The target is a B12-binding domain-containing protein from Gammaproteobacteria, possibly a single domain of it.

Target sequence: MATEDLDLPVPDSTLTILYPGFVAALLAGHRRRCEALTDQALGAGVPILALYQQLFQRALYQVGEEWEHNRISVGTEHLATAVVEGLLNRLYPRVIAPYRRGRRIIIGSVEGELHQVGAKMACDVFEMHGWEALYLGADTPTTELLRTVLELQPNAVGLSLSIDTHLDALHAALGLLRAAHPALPLLIGGQGLRRLGPTLTADPKVHYMADLDALERLVTRLDRDG

The site consists of two helical stretches and the loops that follow them. A 90-residue minibinder faces it with four strands.

Starting binder sequence: GKLVIFAEATEEELEKSFKRARAFLRKHPKDGKVIFFLESKSTDPEALRKSVERHFKKYLGEFEEKSETRLHVTLAGGRAIAVLVVELLN

Structure prediction before any mutation:
């Protein structure tokens, strides 16, 4: 696409240089090479959120496009996703804040492996701010999400949906959660909501998260309010 | 005082659940709050709504004028689901 979003961050120069090698290693399933490139970026002082957005998410988006255009197999796409999940797991000790706020978020993902990785990254943003982030896994039924929320009484709940997922299911979940908890912050995101997210509801406590930077700003506000 | 009740919306489970809620609210008259999460095998939300309203009147009617009550009923995953919140006013 020749046209970019006007609000896109300035690309990190280190990540721009490392990106082609990272994608090539990812497509080849070279886990240790991906780890080395990630370590190189961190050694150069690249912030975690830039790493997530400009290396991991960008690469997985490109892999998804390669798969959609039949240039790679679904097996290669799944392997690439698994490698990035391993990188996230490896980075987790660096992500955890040295302090705890005594707050909890539950995040559910109803579809897709890419949405699953995005949900894990969202959890990491909360963990960087001292929250306990609980990810319920892909394809979490609405009833199980609600049961978990009622049992654990989190300080916020996140929901993600793919483009082809039923918006009716999202509206039902939001309605039930709001009925149970009038003031509970609800976060929504995912590729299926990109066009409609800001207009989905008039509820001022429902927040559309277009990207991880928007999410971090929200978490900062929740920290002050809470 | 808060009580959360998960139940299938059969007549037997609703009776049990609403009686349990009644006992709890009587024990916490200043600040009692009960949240019901009720699932039905039916795909008919209006039938579930009527059933929940009937049980509220029968078992929790004594609290109607001294509570804030919210009921939301919808379809989720092909089943009728209800959330009922009964919160006693101070």
């Amino acid at each position: 696409m020749a046209t970019e979003d006007l609000d896109l961050p300035v690309p990190d120069s280190t990540l721009t240089i490392l990106y082609p090698g990272f994608v090539a290693a990812l497509l080849a399933g070279h886990r240790r090479r991906c780890e080395a490139l990630t370590d190189q970026a961190l050694g150069a002082g690249v912030p975690i959120l830039a790493l997530y957005q400009q290396l991991f998410q960008r690469a997985l988006y490109q892999v998804g496009e390669e798969w959609e255009h039949n240039r790679i197999s679904v097996g290669t796409e799944h392997l690439a996703t698994a490698v990035v999940e391993g990188l996230l797991n490896r980075l987790y000790p660096r992500v955890i804040a040295p302090y705890r706020r005594g707050r909890r978020i539950i995040i559910g993902s109803v579809e897709g492996e890419l949405h699953q990785v995005g949900a894990k990254m969202a959890c990491d943003v909360f963990e960087m701010h001292g929250w306990e982030a609980l990810y319920l896994g892909a394809d979490t039924p609405t009833t199980e999400l609600l049961r978990t929320v009622l049992e654990l009484q989190p300080n916020a709940v996140g929901l993600s949906l793919s483009i082809d997922t039923h918006l009716d299911a999202l509206h039902a979940a939001l309605g039930l959660l709001r009925a149970a908890h009038p003031a509970l912050p609800l976060l929504i995101g995912g590729q299926g909501l990109r066009r409609l997210g800001p207009t989905l509801t008039a509820d001022p406590k429902v927040h559309y998260m277009a990207d991880l930077d928007a999410l971090e700003r929200l978490v900062t506000r929740l920290d002050r309010d809470g | 005082g808060k009580l959360v009740i998960f139940a299938e919306a059969t007549e037997e489970e609703l009776e049990k659940s609403f009686k349990r809620a009644r006992a709890f609210l009587r024990k916490h008259p200043k600040d009692g709050k009960v949240i019901f999460f009720l699932e039905s095998k039916s795909t008919d939300p209006e039938a579930l709504r009527k059933s929940v309203e009937r049980h509220f009147k029968k078992y929790l009617g004594e609290f109607e004028e001294k509570s804030e009550t919210r009921l939301h009923v919808t379809l989720a995953g092909g089943r009728a689901i209800a959330v009922l919140v009964v919160e006693l006013l101070n």

One target stretch runs from T142 to E151, with Q153 in the loop beyond. The other runs from H171 to A180, followed by H181 and P182. All structures and binding effects described here are computed, not measured. Each round makes substitutions in the working design, meaning the best binder so far.

## Round 1: V85A

By the model's reckoning, the V85A variant is a far stronger binder than the starting design. On strand 4, binder V85 only grazes target A179 and A180, and alanine grazes just A179.

The larger changes are nearby. Binder I35 now packs against target A180, while binder R70 gains packing with A179 and a hydrogen bond to the A180 backbone. Binder H72 loses contact with A179. The smaller side chain may let the sheet settle against the end of the helix. V85A is carried forward.

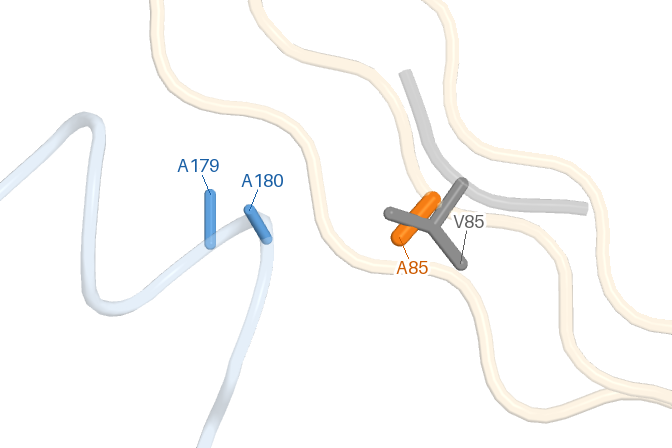
V85A beside target A179 and A180, with the old side chain gray, the new one orange and target residues blue. Throughout, dashed lines are the polar contacts of just the one model drawn; the text follows the consensus of the predictions, so the two can differ.

## Round 2: T74Y

The predicted interaction between the target and the T74Y variant suffers greatly. Binder T74, on strand 3, rests against target A172 and L176. With tyrosine, the binder cannot be placed reliably, perhaps because the ring is too large for this spot. T74 stays.

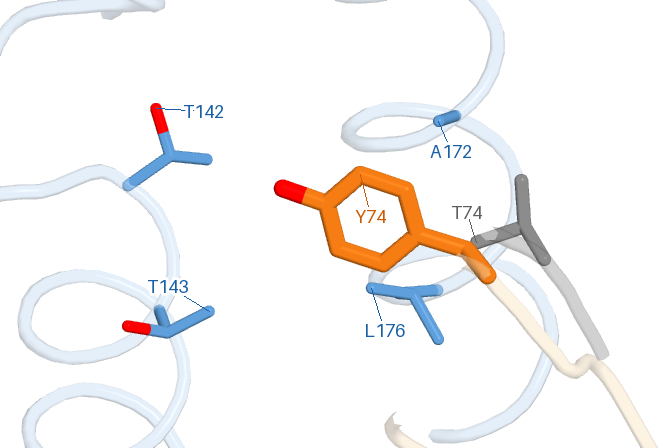
T74Y with target T142, T143, A172 and L176.

## Round 3: K16E

When it comes to K16E, modelled binding stays about where it was. Neither side chain at this helix 1 position makes lasting contact with the target, which probably explains why reversing the charge matters little. K16 is retained.

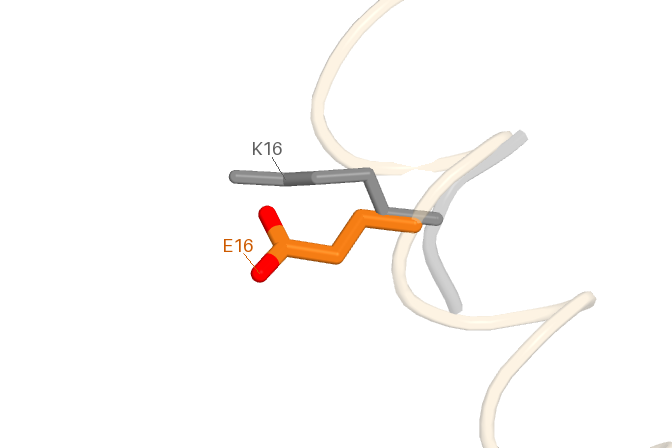
K16E, with no target residue close enough to draw.

## Round 4: F37V, A76L and A85L

Binding after F37V, A76L and A85L is predicted to fall. On strand 2, binder F37 covers target L146, R147 and L150, whereas valine reaches only L146. The new leucines at 76 and 85 meet target T142 and P182, respectively, where the alanines hardly touched the target.

Binder H72 regains target A179, but binder F6 loses E151, and R70 loses its hydrogen bonds to the target backbone. No single substitution can be blamed, and none is kept.

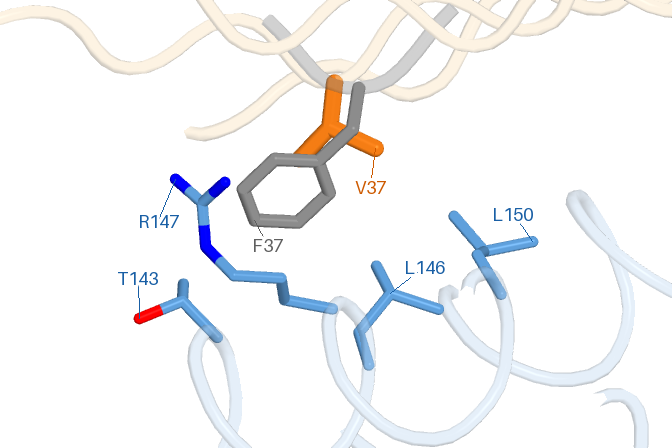
F37V with target T143, L146, R147 and L150.

## Round 5: V4I

The model rates the V4I variant about as good a binder as the working design. On strand 1, valine brushes target L150 and Q153, while isoleucine sits more firmly against L150. The fuller contact brings no clear advantage, so V4 remains.

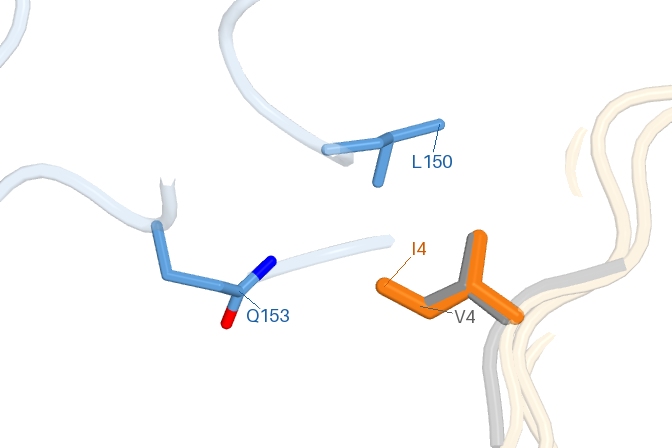
V4I with target L150 and Q153.

## Round 6: R70L

With R70L, the computed interaction suffers severely. Binder R70, on strand 3, hydrogen-bonds to the backbone of target A179 and A180 and lies against A179 and P182. The leucine variant has no dependable bound arrangement.

The end of a helix exposes backbone carbonyls, which arginine can bond to and leucine cannot, a likely reason for the loss. R70 stays.

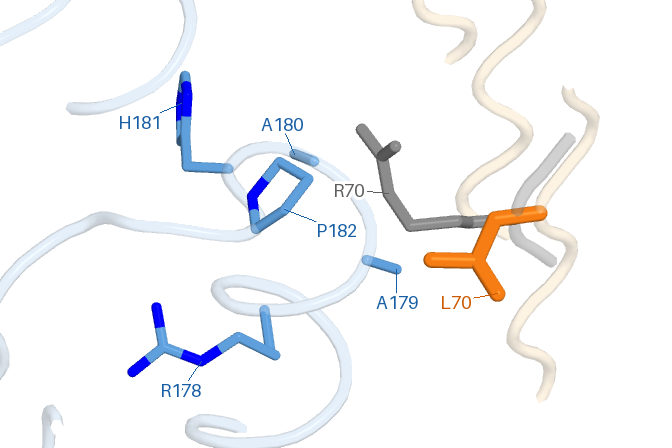
R70L with target R178 through P182.

## Round 7: K2T, F37Q and R70L

Now, with K2T, F37Q and R70L together, predicted binding gets much worse. In the working design, binder K2 hydrogen-bonds to target Q153, F37 covers the first target helix, and R70 holds the end of the second. The variant's placement is too uncertain to describe new contacts.

R70L is already damaging alone, so we learn little about its companions. All three are dropped.

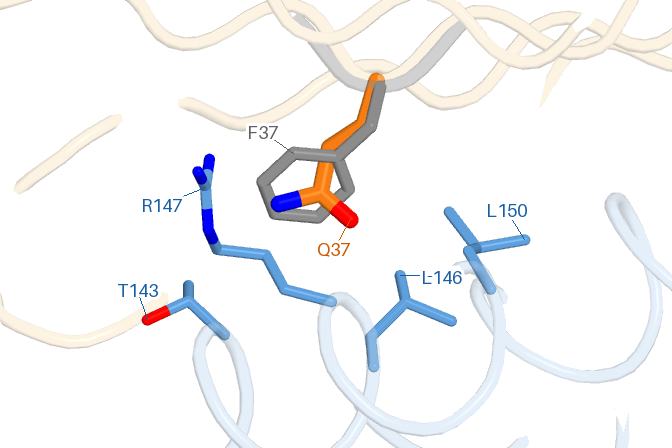
F37Q laid onto the earlier design's pose, with target T143, L146, R147 and L150.

## Round 8: V83M

Expected binding after V83M is sharply reduced. Binder V83, on strand 4, nestles against target L176, A179 and A180. Methionine keeps these contacts and reaches L150 too, but binder R70 loses its bond to the A180 backbone. The longer side chain may crowd the interface despite touching more of it. V83 is retained.

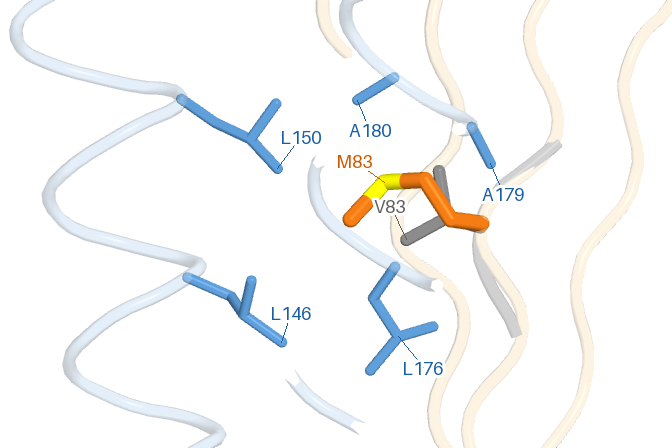
V83M with target L146, L150, L176, A179 and A180.

## Round 9: I35T

By the model's reckoning, the I35T variant binds about as well as the working design. Both side chains pack against target A180 from strand 2, suggesting that threonine is an adequate stand-in. Binder K2 loses its hydrogen bond to target Q153 without evident cost. I35 stays.

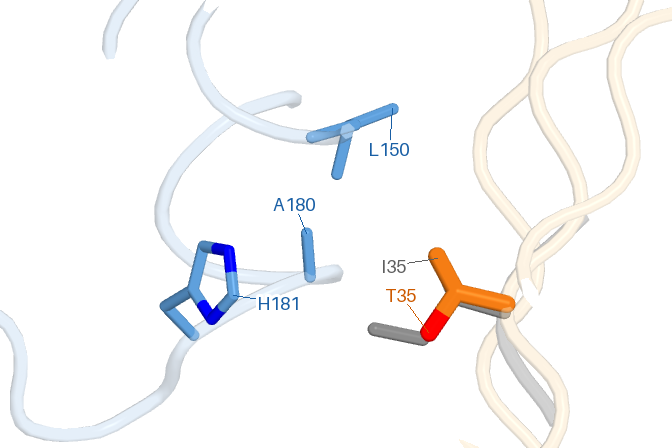
I35T with target L150, A180 and H181.

## Round 10: V4Y, H72W and A76S

With V4Y, H72W and A76S, the modelled interaction deteriorates greatly. Beforehand, binder H72 on strand 3 lies against target G175 and L176, while binder V4 and A76 make only glancing contacts. Afterward, no trustworthy pose emerges. The large rings may not fit, though their effects are not isolated. The set is discarded.

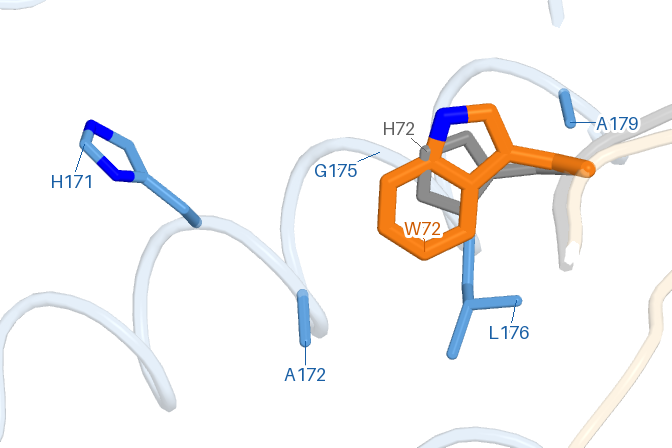
H72W with target H171, A172, G175, L176 and A179.

## Round 11: K2N, F37H and V83L

As for K2N, F37H and V83L, computed binding gets far worse. Asparagine gives up lysine's bond to target Q153. Histidine keeps target L146 and L150 but loses R147, and leucine adds L146 to valine's contacts. Binder I35 also comes away from target A180.

Crowding at position 83 would agree with V83M, but any of the three could contribute. None is carried forward.

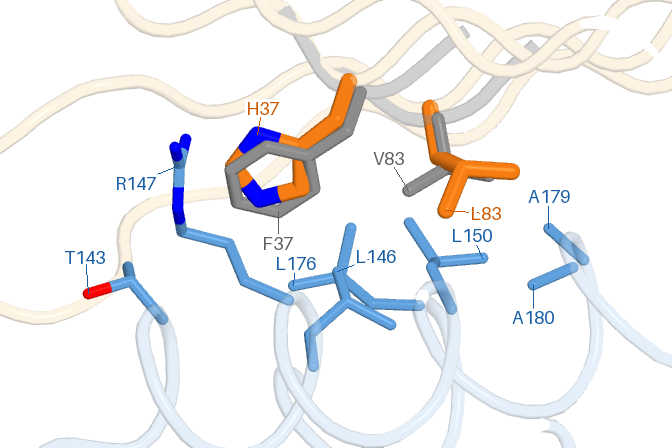
V83L and F37H with target L146, R147, L150, L176, A179 and A180.

## Round 12: K2R, F37L and I81V

Binding after K2R, F37L and I81V is predicted to improve. On strand 1, arginine preserves the hydrogen bond to target Q153, packs against that residue and adds a bond to the L150 backbone. Leucine keeps target L146 and R147 but releases L150. On strand 4, valine meets target T143 and L176, as isoleucine did.

Elsewhere, binder A76 gains target T142, while target A180 loses its packing with I35 and its bond from R70. The branched hydrogen-bonding tip of R2 plausibly helps, but credit belongs to the set. All three enter the working design.

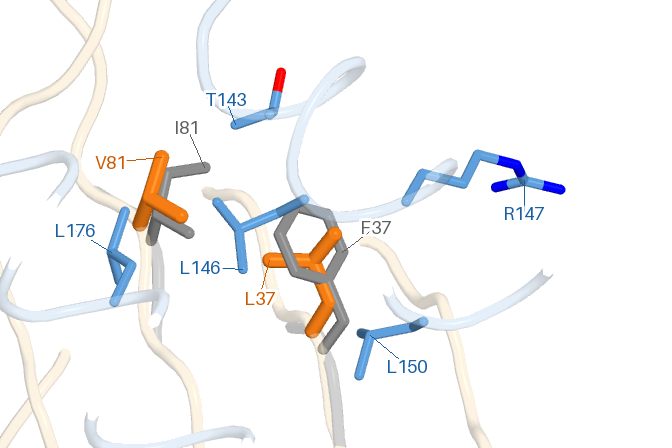
F37L and I81V with target T143, L146, R147, L150 and L176.

## Round 13: T74A

The model puts the T74A variant roughly level with the new working design. Alanine keeps threonine's contact with target A172 and gives up L176. Taken with T74Y, this suggests that the position tolerates shrinking better than added bulk. T74 remains.

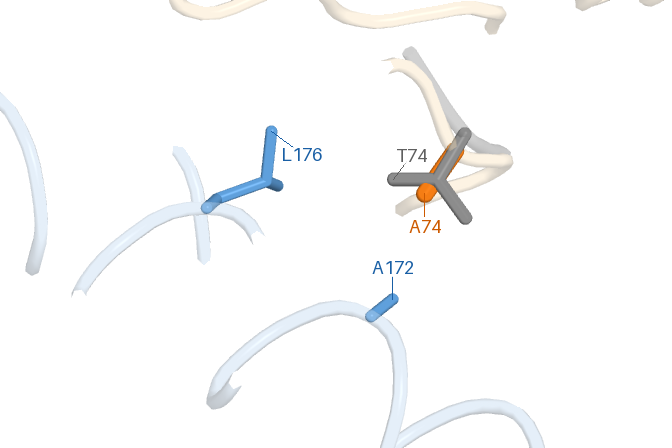
T74A with target A172 and L176.

## Round 14: T43S

The predicted interaction between the target and the T43S variant is essentially unaffected. Neither threonine nor serine in this binder loop engages the target consistently. The substitution is not kept.

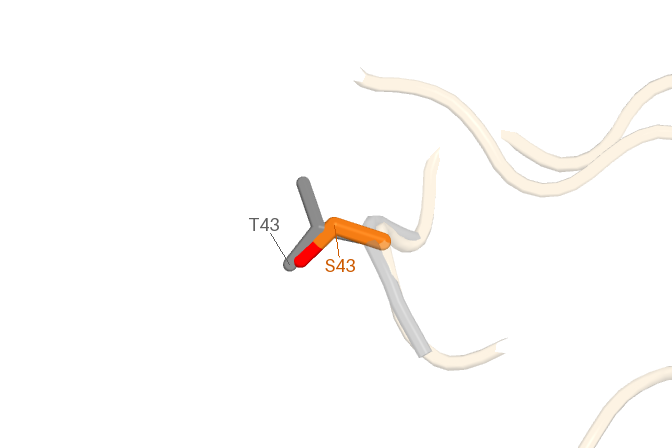
T43S, with no target residue near enough to show.

## Round 15: S51E

When it comes to S51E, expected binding hardly moves. This helix 2 position has no stable target contact before or after. Binder A76 loses its packing against target T142, apparently without penalty. S51 stays.

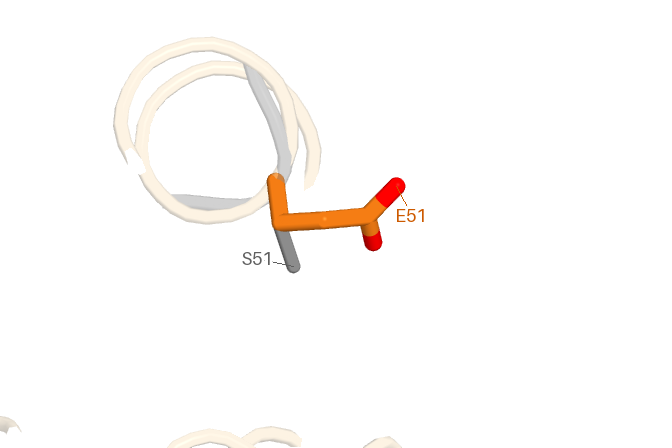
S51E, with no target residue within drawing range.

## Round 16: V4L, H72S and A82W

Modelled binding after V4L, H72S and A82W is greatly reduced. Leucine adds target E151 to valine's contact with L150, while serine keeps target L176 but loses G175. On strand 4, tryptophan only skims L176, as alanine did. Binder A76 loses target T142.

Serine may leave the shallow surface over glycine uncovered, or tryptophan may disturb the binder's fold, but the contacts do not settle this. The working design is unchanged.

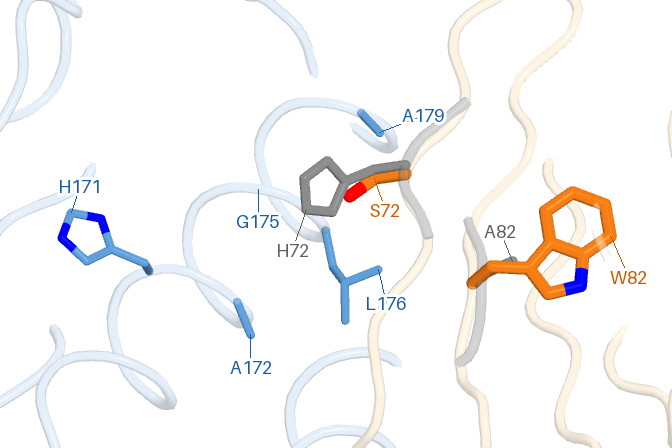
H72S and A82W with target H171, A172, G175, L176 and A179.

## Round 17: A85E

By the model's reckoning, the A85E variant is a far weaker binder than the working design. Alanine grazes target A179, glutamate grazes both A179 and A180, and binder H72 gains A179.

These contacts do not explain the drop. A larger, charged group may sit poorly near the carbonyls at the helix end, and a size limit would also fit alanine's advantage over valine. A85 stays.

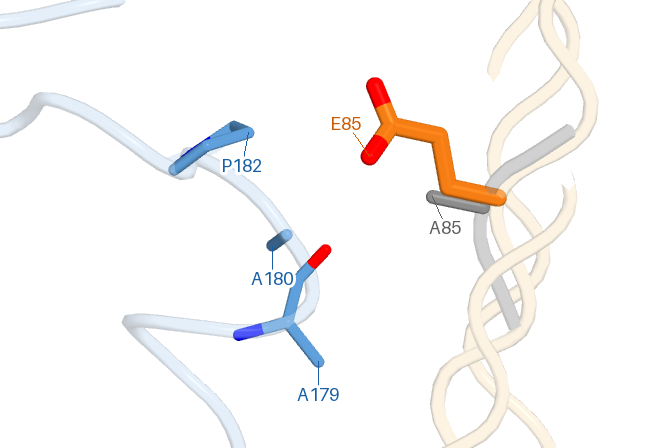
A85E with target A179, A180 and P182.

## Round 18: E39F, H72L and V83L

With E39F, H72L and V83L, the computed interaction suffers. On strand 2, phenylalanine loses glutamate's faint contact with target T143. Binder L72 adds target A179 to histidine's contacts, and L83 keeps valine's partners.

Elsewhere, binder L37 gains target L150, but binder F6 loses L150 and E151, and R70 no longer packs against A179. Extra bulk at 83 may shift the sheet, although this round cannot isolate that. The set is dropped.

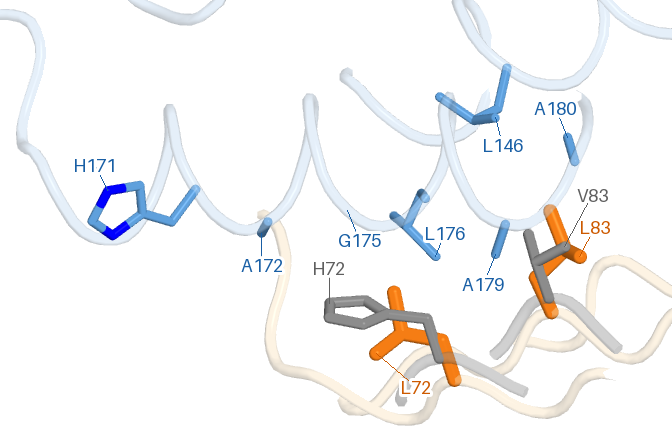
V83L and H72L with target L146, G175, L176, A179 and A180.

## What the target wants

The best design overall comes from round 12. It carries K2R, F37L, I81V and V85A, has a confidently modelled interface, and is predicted to bind far better than the start.

Final binder sequence: GRLVIFAEATEEELEKSFKRARAFLRKHPKDGKVIFLLESKSTDPEALRKSVERHFKKYLGEFEEKSETRLHVTLAGGRAVAVLAVELLN

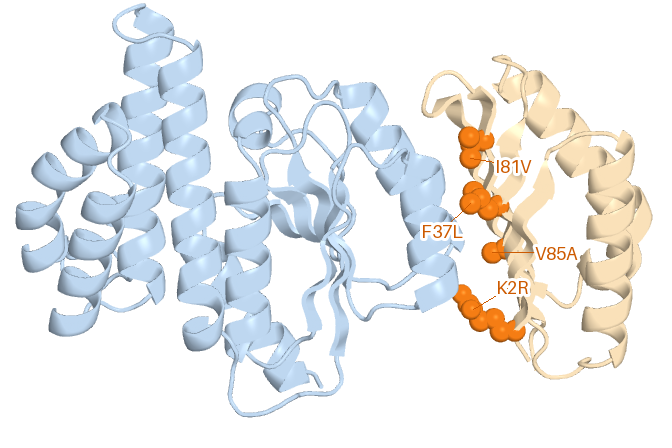
The final complex, with the target pale blue, the binder pale orange and side chains that differ from the start as orange spheres.

The predictions favor a closely fitted, largely nonpolar sheet. Binder V4, F6, I35 and L37 cover the helix around target L150, while binder H72, T74, V81 and V83 surround target L176. Arginines supply hydrogen bonds at the helix ends: R70 to the target A179 backbone, and R2 to target Q153 and the L150 backbone. R2, L37 and V81 are supported only as a group.

The clearest predicted preferences are alanine at 85, valine at 83, arginine at 70 and a small side chain at 74. The predictions argue against extra bulk at 74, 83 or 85, glutamate at 85, and removing the hydrogen-bond donors at 70.